The target was a bacterial pyruvate synthase, an enzyme that interconverts pyruvate and acetyl-CoA, and the sequence used may represent just one domain. Its site consisted of an exposed β-strand edge and a largely hydrophobic surface, bordered by loops and helices. The binder was a 65-residue miniprotein. All structures and binding outcomes here were computed, not measured.

Target sequence: MSYGNVYVAQVSMGADKNQLLKAVIEAENYPGPSLIIAYAPCISHGLKEGMGRSVANEAQAVACGYWHLYRFNPMLKEGGKNPFSLDSKEPTASFRDFIMGQVRYAAIAKQFPDVAEELFNMTEQNAKERYKSYQRLVENKID

Starting binder sequence: DELREALPIAIEILKEYGPDVTVRAILKWKGRTFYVIIRRYDDDDDDDYRIYVYDDNGRVRIYRR

In silico complex, binder last:
């Protein structure tokens, strides 16, 4: 919808390498521009635990609903099919545990403890609403 | 030039995740591959991003937004 005639995918090697591979193949076959966006934490800005845990962090980002996996293939519209495919399942892991492992979020909790709880609640709710919006895209498209 | 259609999409996606997300992306267009890193640089405005685009010849273009 907002992506026009650009193939777009969000992927995570740590969470679903097969979905990543599928997105790469589809992007190679797409006759227009394609954009594959990968979540990758940065040690200097992202992880308290260090670089050796980046694959697990990538998996947790999806499992908790912070990052979502999908593919938007505009070529499917030409075949009468829904261009949007949601590849991540409903989150099952703790969103809070994930963001408290991120240096910036942990710093907010220390610097602004009076407002941190509400900010984290809003962040989590926004992620849930984003996933719901993807579910609606799957439901509202052409058979 | 090839980037005019795709980079705004990447920026809009990043805005949904907040200013602290560092994103690595692969952009493919007309047989060329670009590696894109988007980092937020200034905190006053959601539009203050620095975008590094590496082409398949190792050349780097930097965009400010």

In the starting model, the binder's first strand paired with the target's backbone at Ser34, Ile36 and Ala38. Its helix lay alongside, with Ile9 and Ile13 against hydrophobic target residues, and a short loop joined helix to strand. Each trial began from the best design so far and was compared with it.

## Trial 1: Position 26

Ile26, in the binder's first strand, made a backbone hydrogen bond with the target's Ile36. Changing Ile26 to Leu gave a predicted affinity that was conserved. Leucine kept the bond, and the side chain probably mattered little to this main-chain contact. The starting design stayed in place.

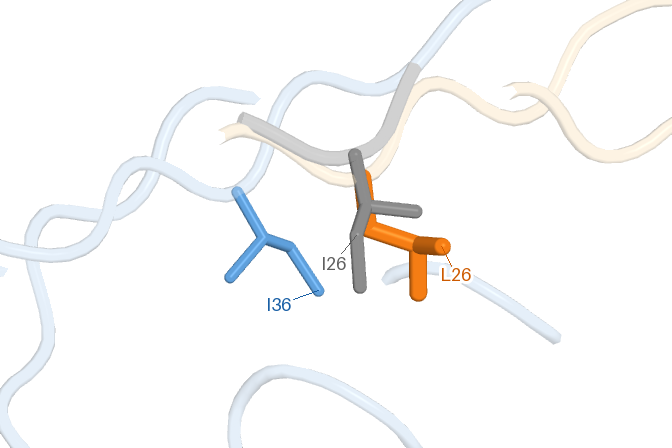
Ile26 to Leu beside the target's Ile36, with the old side chain in gray, the new one in orange and the target in blue. Throughout, dashed lines are the polar contacts of just the one model drawn; the discussion ignores those that don't recur across predictions.

## Trial 2: Positions 13 and 28

This trial combined Ile13 to Phe with Lys28 to Arg. In the helix, Ile13 had rested on the target's Ile37. In the strand, Lys28 had formed a salt bridge with the target's Glu28 and a backbone bond with its Ser34.

Checked in silico, the pair looked like a wash and was not kept. The binder shifted, and phenylalanine reached the target's Val8, Leu35 and Ile37, while arginine retained only the backbone bond. Gains and losses may have cancelled.

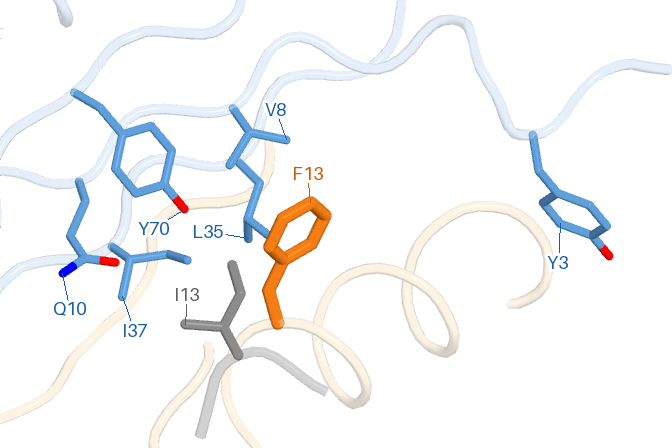
Ile13 to Phe among the target's Tyr3, Val8, Gln10, Leu35, Ile37 and Tyr70.

## Trial 3: Position 25

Ala25, a strand residue lying against the target's Ile37, became Glu. The model suggested that this left affinity far lower than before, and the change was dropped. The binder could no longer be placed reliably. Most likely, a larger, charged side chain did not fit this close hydrophobic contact, where it would have had to shed water.

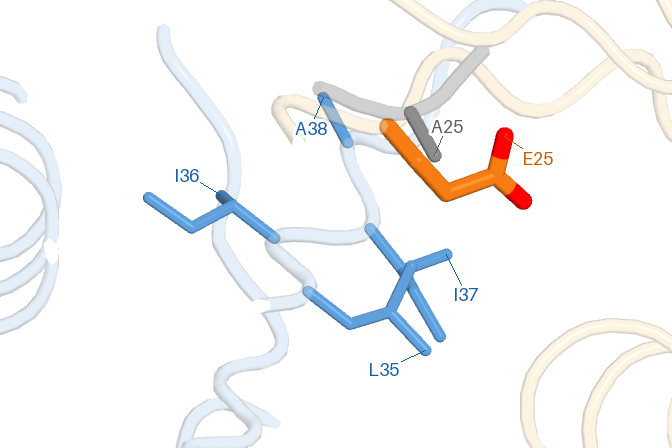
Ala25 to Glu next to the target's Leu35, Ile36, Ile37 and Ala38.

## Trial 4: Positions 10 and 17

The changes were Ala10 to Ser and Tyr17 to Ala. The helix residue Ala10 had only grazed the target's Leu35 and Ile37. Tyr17, in the loop, had hydrogen-bonded to the target's Gln10 and His68 and leaned on its Tyr66, Trp67 and Arg130.

Together they gave a predicted affinity that was compromised, and both were discarded. No dependable binding arrangement emerged. Removing a well-surrounded ring was the likelier cause, though the serine may have contributed.

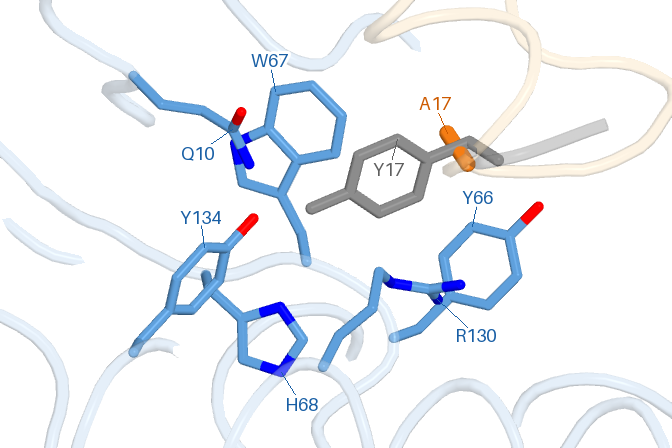
Tyr17 to Ala with the target's Gln10, Tyr66, Trp67, His68, Arg130 and Tyr134.

## Trial 5: Positions 17, 21 and 28

Next came Tyr17 to Phe, Val21 to Met and Lys28 to Tyr. Tyr17 had occupied the spot by the target's Trp67, the strand residue Val21 had brushed its Tyr66, and Lys28 had paired with its Glu28.

In silico, the set looked like a downgrade and was rejected. The binder's position became uncertain, leaving no contacts to show which change was responsible.

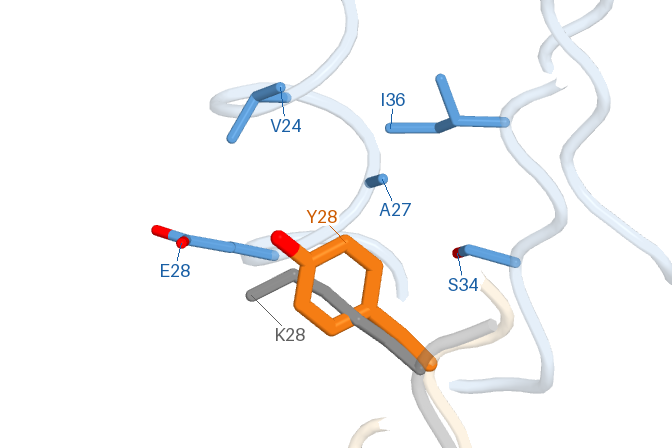
Lys28 to Tyr near the target's Val24, Ala27, Glu28, Ser34 and Ile36.

## Trial 6: Position 17

Tyr17 to Asp replaced the ring beside the target's Tyr66 and Trp67 with a short acid. The model put affinity lower than before, so tyrosine stayed. No trustworthy placement was found. Aspartate could accept hydrogen bonds, but it probably covered too little of these aromatic neighbors and was costly to bury.

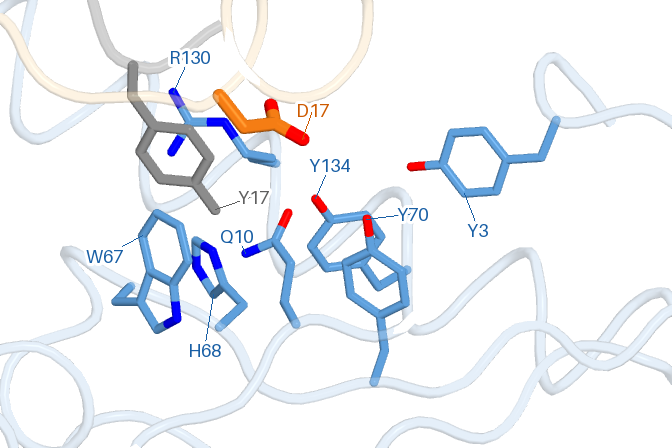
Tyr17 to Asp, laid onto the earlier design's pose, with target residues including Gln10, Trp67, His68 and Arg130.

## Trial 7: Positions 29 and 39

Trp29 to Ala was paired with Arg39 to Glu. Trp29, in the first strand, had covered the target's Gly32 and Pro33, while Arg39, in the second, had no lasting contact.

With both introduced, predicted affinity was essentially unchanged, and neither was kept. Neither new residue held on to the target, which suggested that the tryptophan's contact was dispensable.

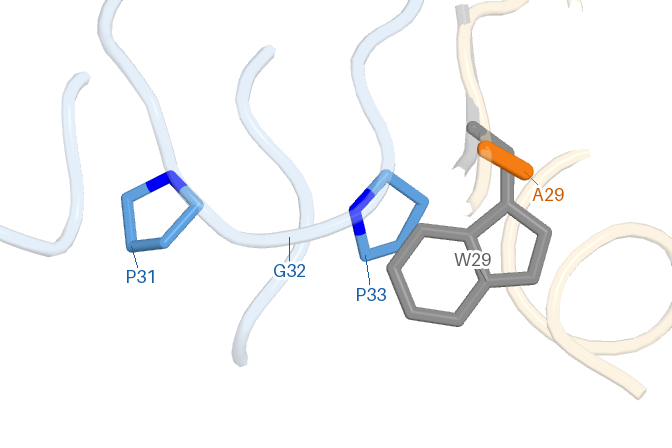
Trp29 to Ala beside the target's Pro31, Gly32 and Pro33.

## Trial 8: Positions 5, 17 and 24

This variant carried Glu5 to Asp, Tyr17 to Leu and Arg24 to Lys. Glu5, in the helix, had skimmed the target's Val6, and Tyr17 had sat against its Tyr66 and Trp67. Arg24, in the strand, had bonded to the backbone of the target's Ala38 and touched its Ala40.

The computational check pointed to a downgrade, and the set was dropped. The model could not settle on a complex. Since the other two swaps were conservative, suspicion fell on the lost aromatic ring.

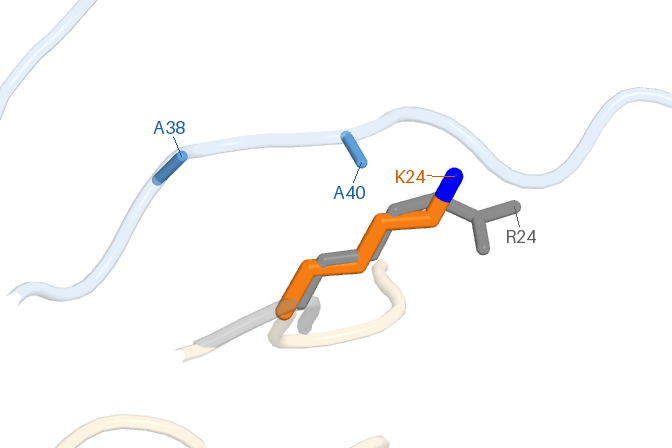
Arg24 to Lys with the target's Ala38 and Ala40.

## Trial 9: Positions 5, 16 and 23

The changes were Glu5 to Lys, Glu16 to Asp and Val23 to Ala. Glu5 had been marginal, while Glu16, late in the helix, had made a salt bridge and a backbone hydrogen bond with the target's Arg130. Val23, in the strand, had met the target's Ile37.

The model left affinity about where it was, and nothing was carried forward. Lysine found no steady partner, aspartate merely rested against Arg130, and alanine made only faint contact. New contacts from the binder's Ile13 and Leu14 may have compensated.

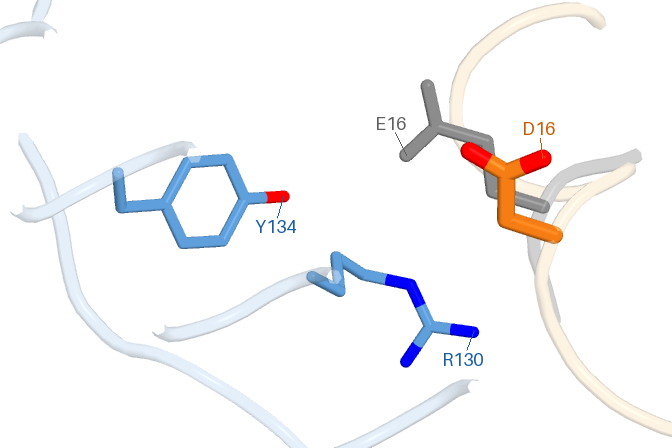
Glu16 to Asp near the target's Arg130 and Tyr134.

## Trial 10: Position 22

Thr22, a strand residue in light contact with the target's Ala40, became Tyr. Predicted affinity was conserved, so threonine remained. The ring reached the target's Cys42, but this contact at the rim apparently added little.

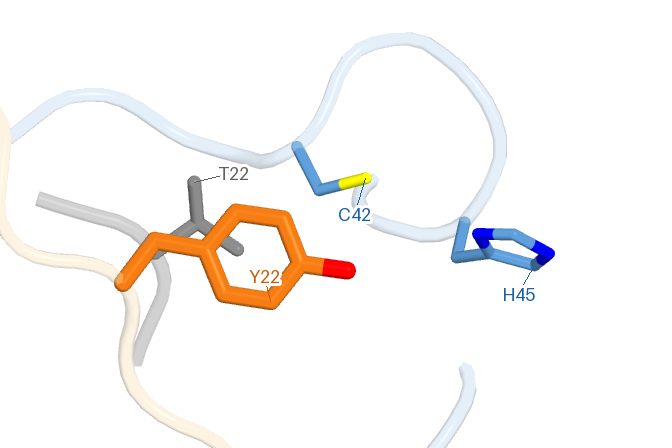
Thr22 to Tyr beside the target's Cys42 and His45.

## Trial 11: Position 17

Tyr17 to Phe, made alone, removed the hydroxyl from a residue that had hydrogen-bonded to the target's Gln10 and His68. In silico, it looked like a large upgrade, and it became the best design so far.

The binder shifted, and the ring settled against the target's Gln10, Ile37 and Trp67. The binder's Leu14 and Thr22 gained contacts, while Glu16 lost its backbone bond to the target's Arg130. The pocket seemed to prefer a plain aromatic ring, perhaps because the hydroxyl's bonds had not repaid the cost of burying it. In hindsight, trial 5 probably suffered from its other changes or from their combination.

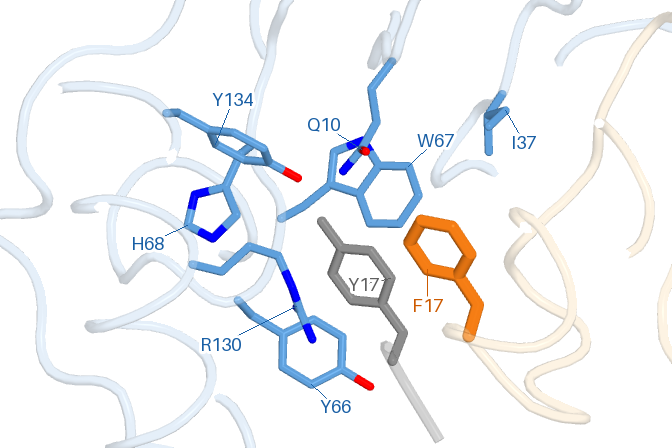
Tyr17 to Phe among target residues including Gln10, Ile37, Tyr66, Trp67 and His68.

## Trial 12: Positions 16 and 27

Glu16 to Gln was combined with Leu27 to Ile. Glu16 by now had no stable contact, and Leu27, in the strand, lay on the target's Leu35. The model suggested higher affinity than before, and both changes were carried forward.

The binder shifted again. Gln16 nestled against the target's Arg130 and restored the backbone hydrogen bond, while Ile27 kept the Leu35 contact and the binder's Ile9 regained it. Isoleucine's preference for β-strands may have helped, but neither change was tested alone.

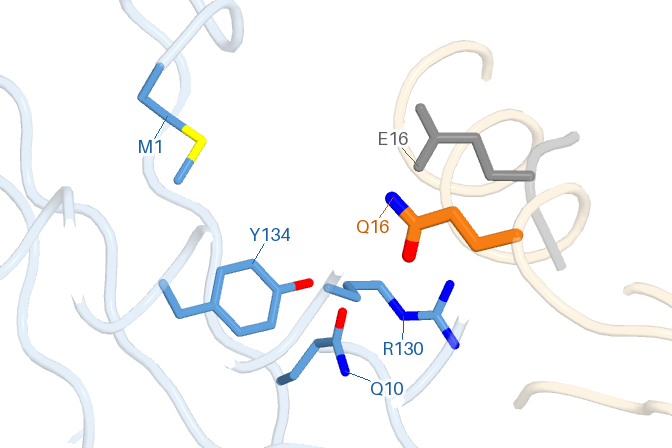
Glu16 to Gln with the target's Met1, Gln10, Arg130 and Tyr134.

## Trial 13: Positions 12, 21 and 24

This trial made Glu12 to Arg, Val21 to Ile and Arg24 to Glu. Glu12, in the helix, had lacked a steady partner, Val21 had just reached the target's Tyr66, and Arg24 had contacted its Ala38 and Ala40.

Introduced together, they gave a predicted affinity that was improved, making this the best design so far. Arg12 hydrogen-bonded to the backbone of the target's Ser2 and lay along its Tyr3. Ile21 fitted against the target's Tyr39 and Tyr66, and Glu24 kept the old contacts. The longer reach at positions 12 and 21 plausibly helped, though the credit could not be divided.

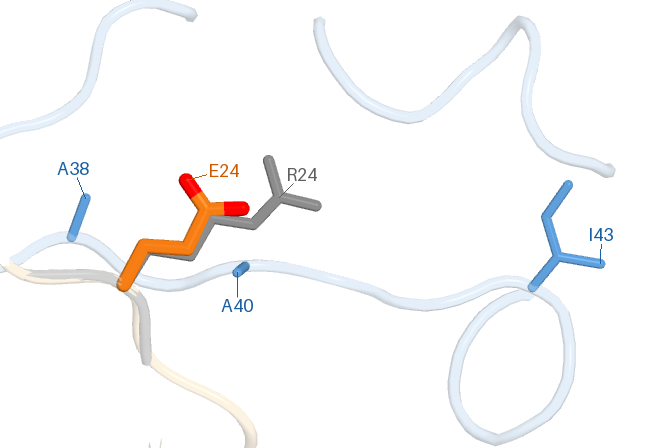
Arg24 to Glu near the target's Ala38, Ala40 and Ile43.

## Trial 14: Positions 5, 17 and 28

The changes were Glu5 to His, Phe17 to Ala and Lys28 to Trp. On the target, Glu5 had touched Pro33, Phe17 had met Tyr66 and Trp67, and Lys28 had bonded to Glu28 and Ser34.

The computed result was a steep downgrade, and all were rejected. The binder had no reliable placement. Emptying the aromatic pocket was a likely cause, possibly compounded by the bulky tryptophan.

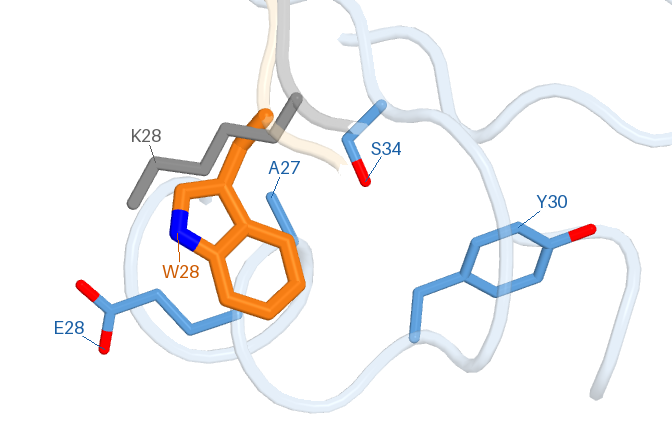
Lys28 to Trp beside the target's Ala27, Glu28, Tyr30 and Ser34.

## Trial 15: Positions 17 and 24

Phe17 to Ile came with Glu24 to Phe. The old residues had contacted the target's Tyr66 and Trp67, and its Ala38 and Ala40, respectively. The model put affinity far lower than before, and the pair was dropped.

Ile17 still touched both aromatics and Phe24 kept the backbone bond, but Phe24 lost Ala40, and the helix lost contacts at Glu5, Arg12 and Gln16. A branched side chain may have seated the helix less well than a flat ring, although Phe24 could share the blame.

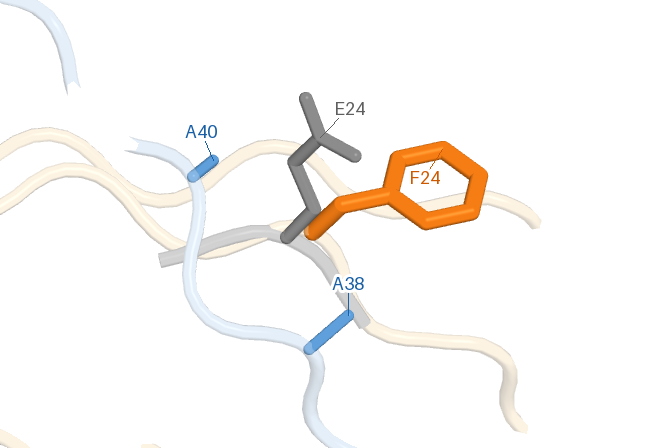
Glu24 to Phe with the target's Ala38 and Ala40.

## Trial 16: Positions 16 and 20

Gln16 to Tyr was paired with Asp20 to Trp. Gln16 had engaged the target's Arg130, and Asp20, at the start of the strand, had lain against its Arg104. Together they gave a predicted affinity that was severely compromised, and neither was kept.

Tyr16 stayed against Arg130 without the backbone bond, and Trp20 spread over the target's Arg104, Tyr105 and Ile108. The binder's Val23 lost touch with the target's Trp67. These contacts did not readily explain so large a drop.

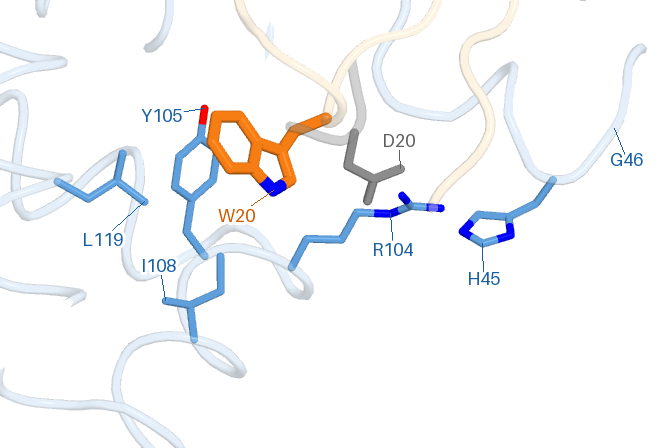
Asp20 to Trp among target residues including His45, Arg104, Tyr105 and Ile108.

## Trial 17: Position 18

Gly18, a loop residue that had grazed the target's Tyr105, became Asn. Checked in silico, this looked like a major downgrade, so glycine stayed.

Asn18 made a backbone hydrogen bond to the target's Thr123, and the binder's Pro19 and Ile21 gained contacts, while its Ile13 lost the target's Tyr3. That exchange hardly accounted for the outcome. The turn may have needed glycine's small size or backbone freedom.

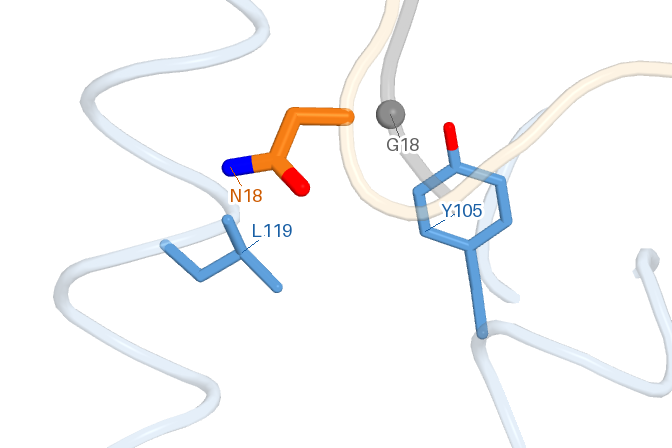
Gly18 to Asn near the target's Tyr105 and Leu119.

## What this target wants

The best design overall came from trial 13, with predicted binding far better than the start and a confidently modelled interface. It carried Glu12 to Arg, Glu16 to Gln, Tyr17 to Phe, Val21 to Ile, Arg24 to Glu and Leu27 to Ile.

Final binder sequence: DELREALPIAIRILKQFGPDITVEAIIKWKGRTFYVIIRRYDDDDDDDYRIYVYDDNGRVRIYRR

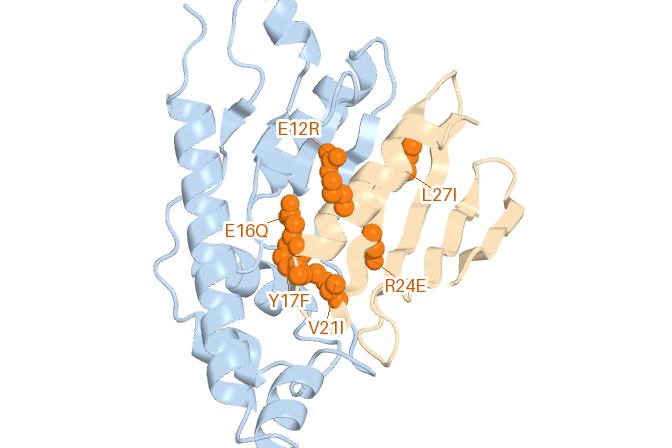
The whole final complex, with the target in pale blue, the binder in pale orange and the side chains that differ from the start as orange spheres.

The predictions favored a binder strand paired with the target's edge through the backbones of positions 22, 24, 26 and 28. Beside it, they favored hydrophobic side chains at binder positions 9, 13, 23, 25 and 27, covering the surface around the target's Leu35 and Ile37. The clearest preference was for phenylalanine at position 17, against the target's Tyr66 and Trp67. With support only from combined changes, they also favored Ile21 by the target's Tyr39 and Tyr66, Arg12 by its Ser2 and Tyr3, and Gln16 by its Arg130. Binder positions 22, 26 and 29 appeared to tolerate the swaps tried.

The predictions argued against putting an acid at binder position 17 or 25, or replacing Gly18 with asparagine. Every variant without an aromatic ring at position 17 fared worse, as did those with new aromatics at positions 16, 20, 24 or 28, although those aromatics were never tested alone. Extra bulk around the rim brought no predicted benefit, even when it added contacts.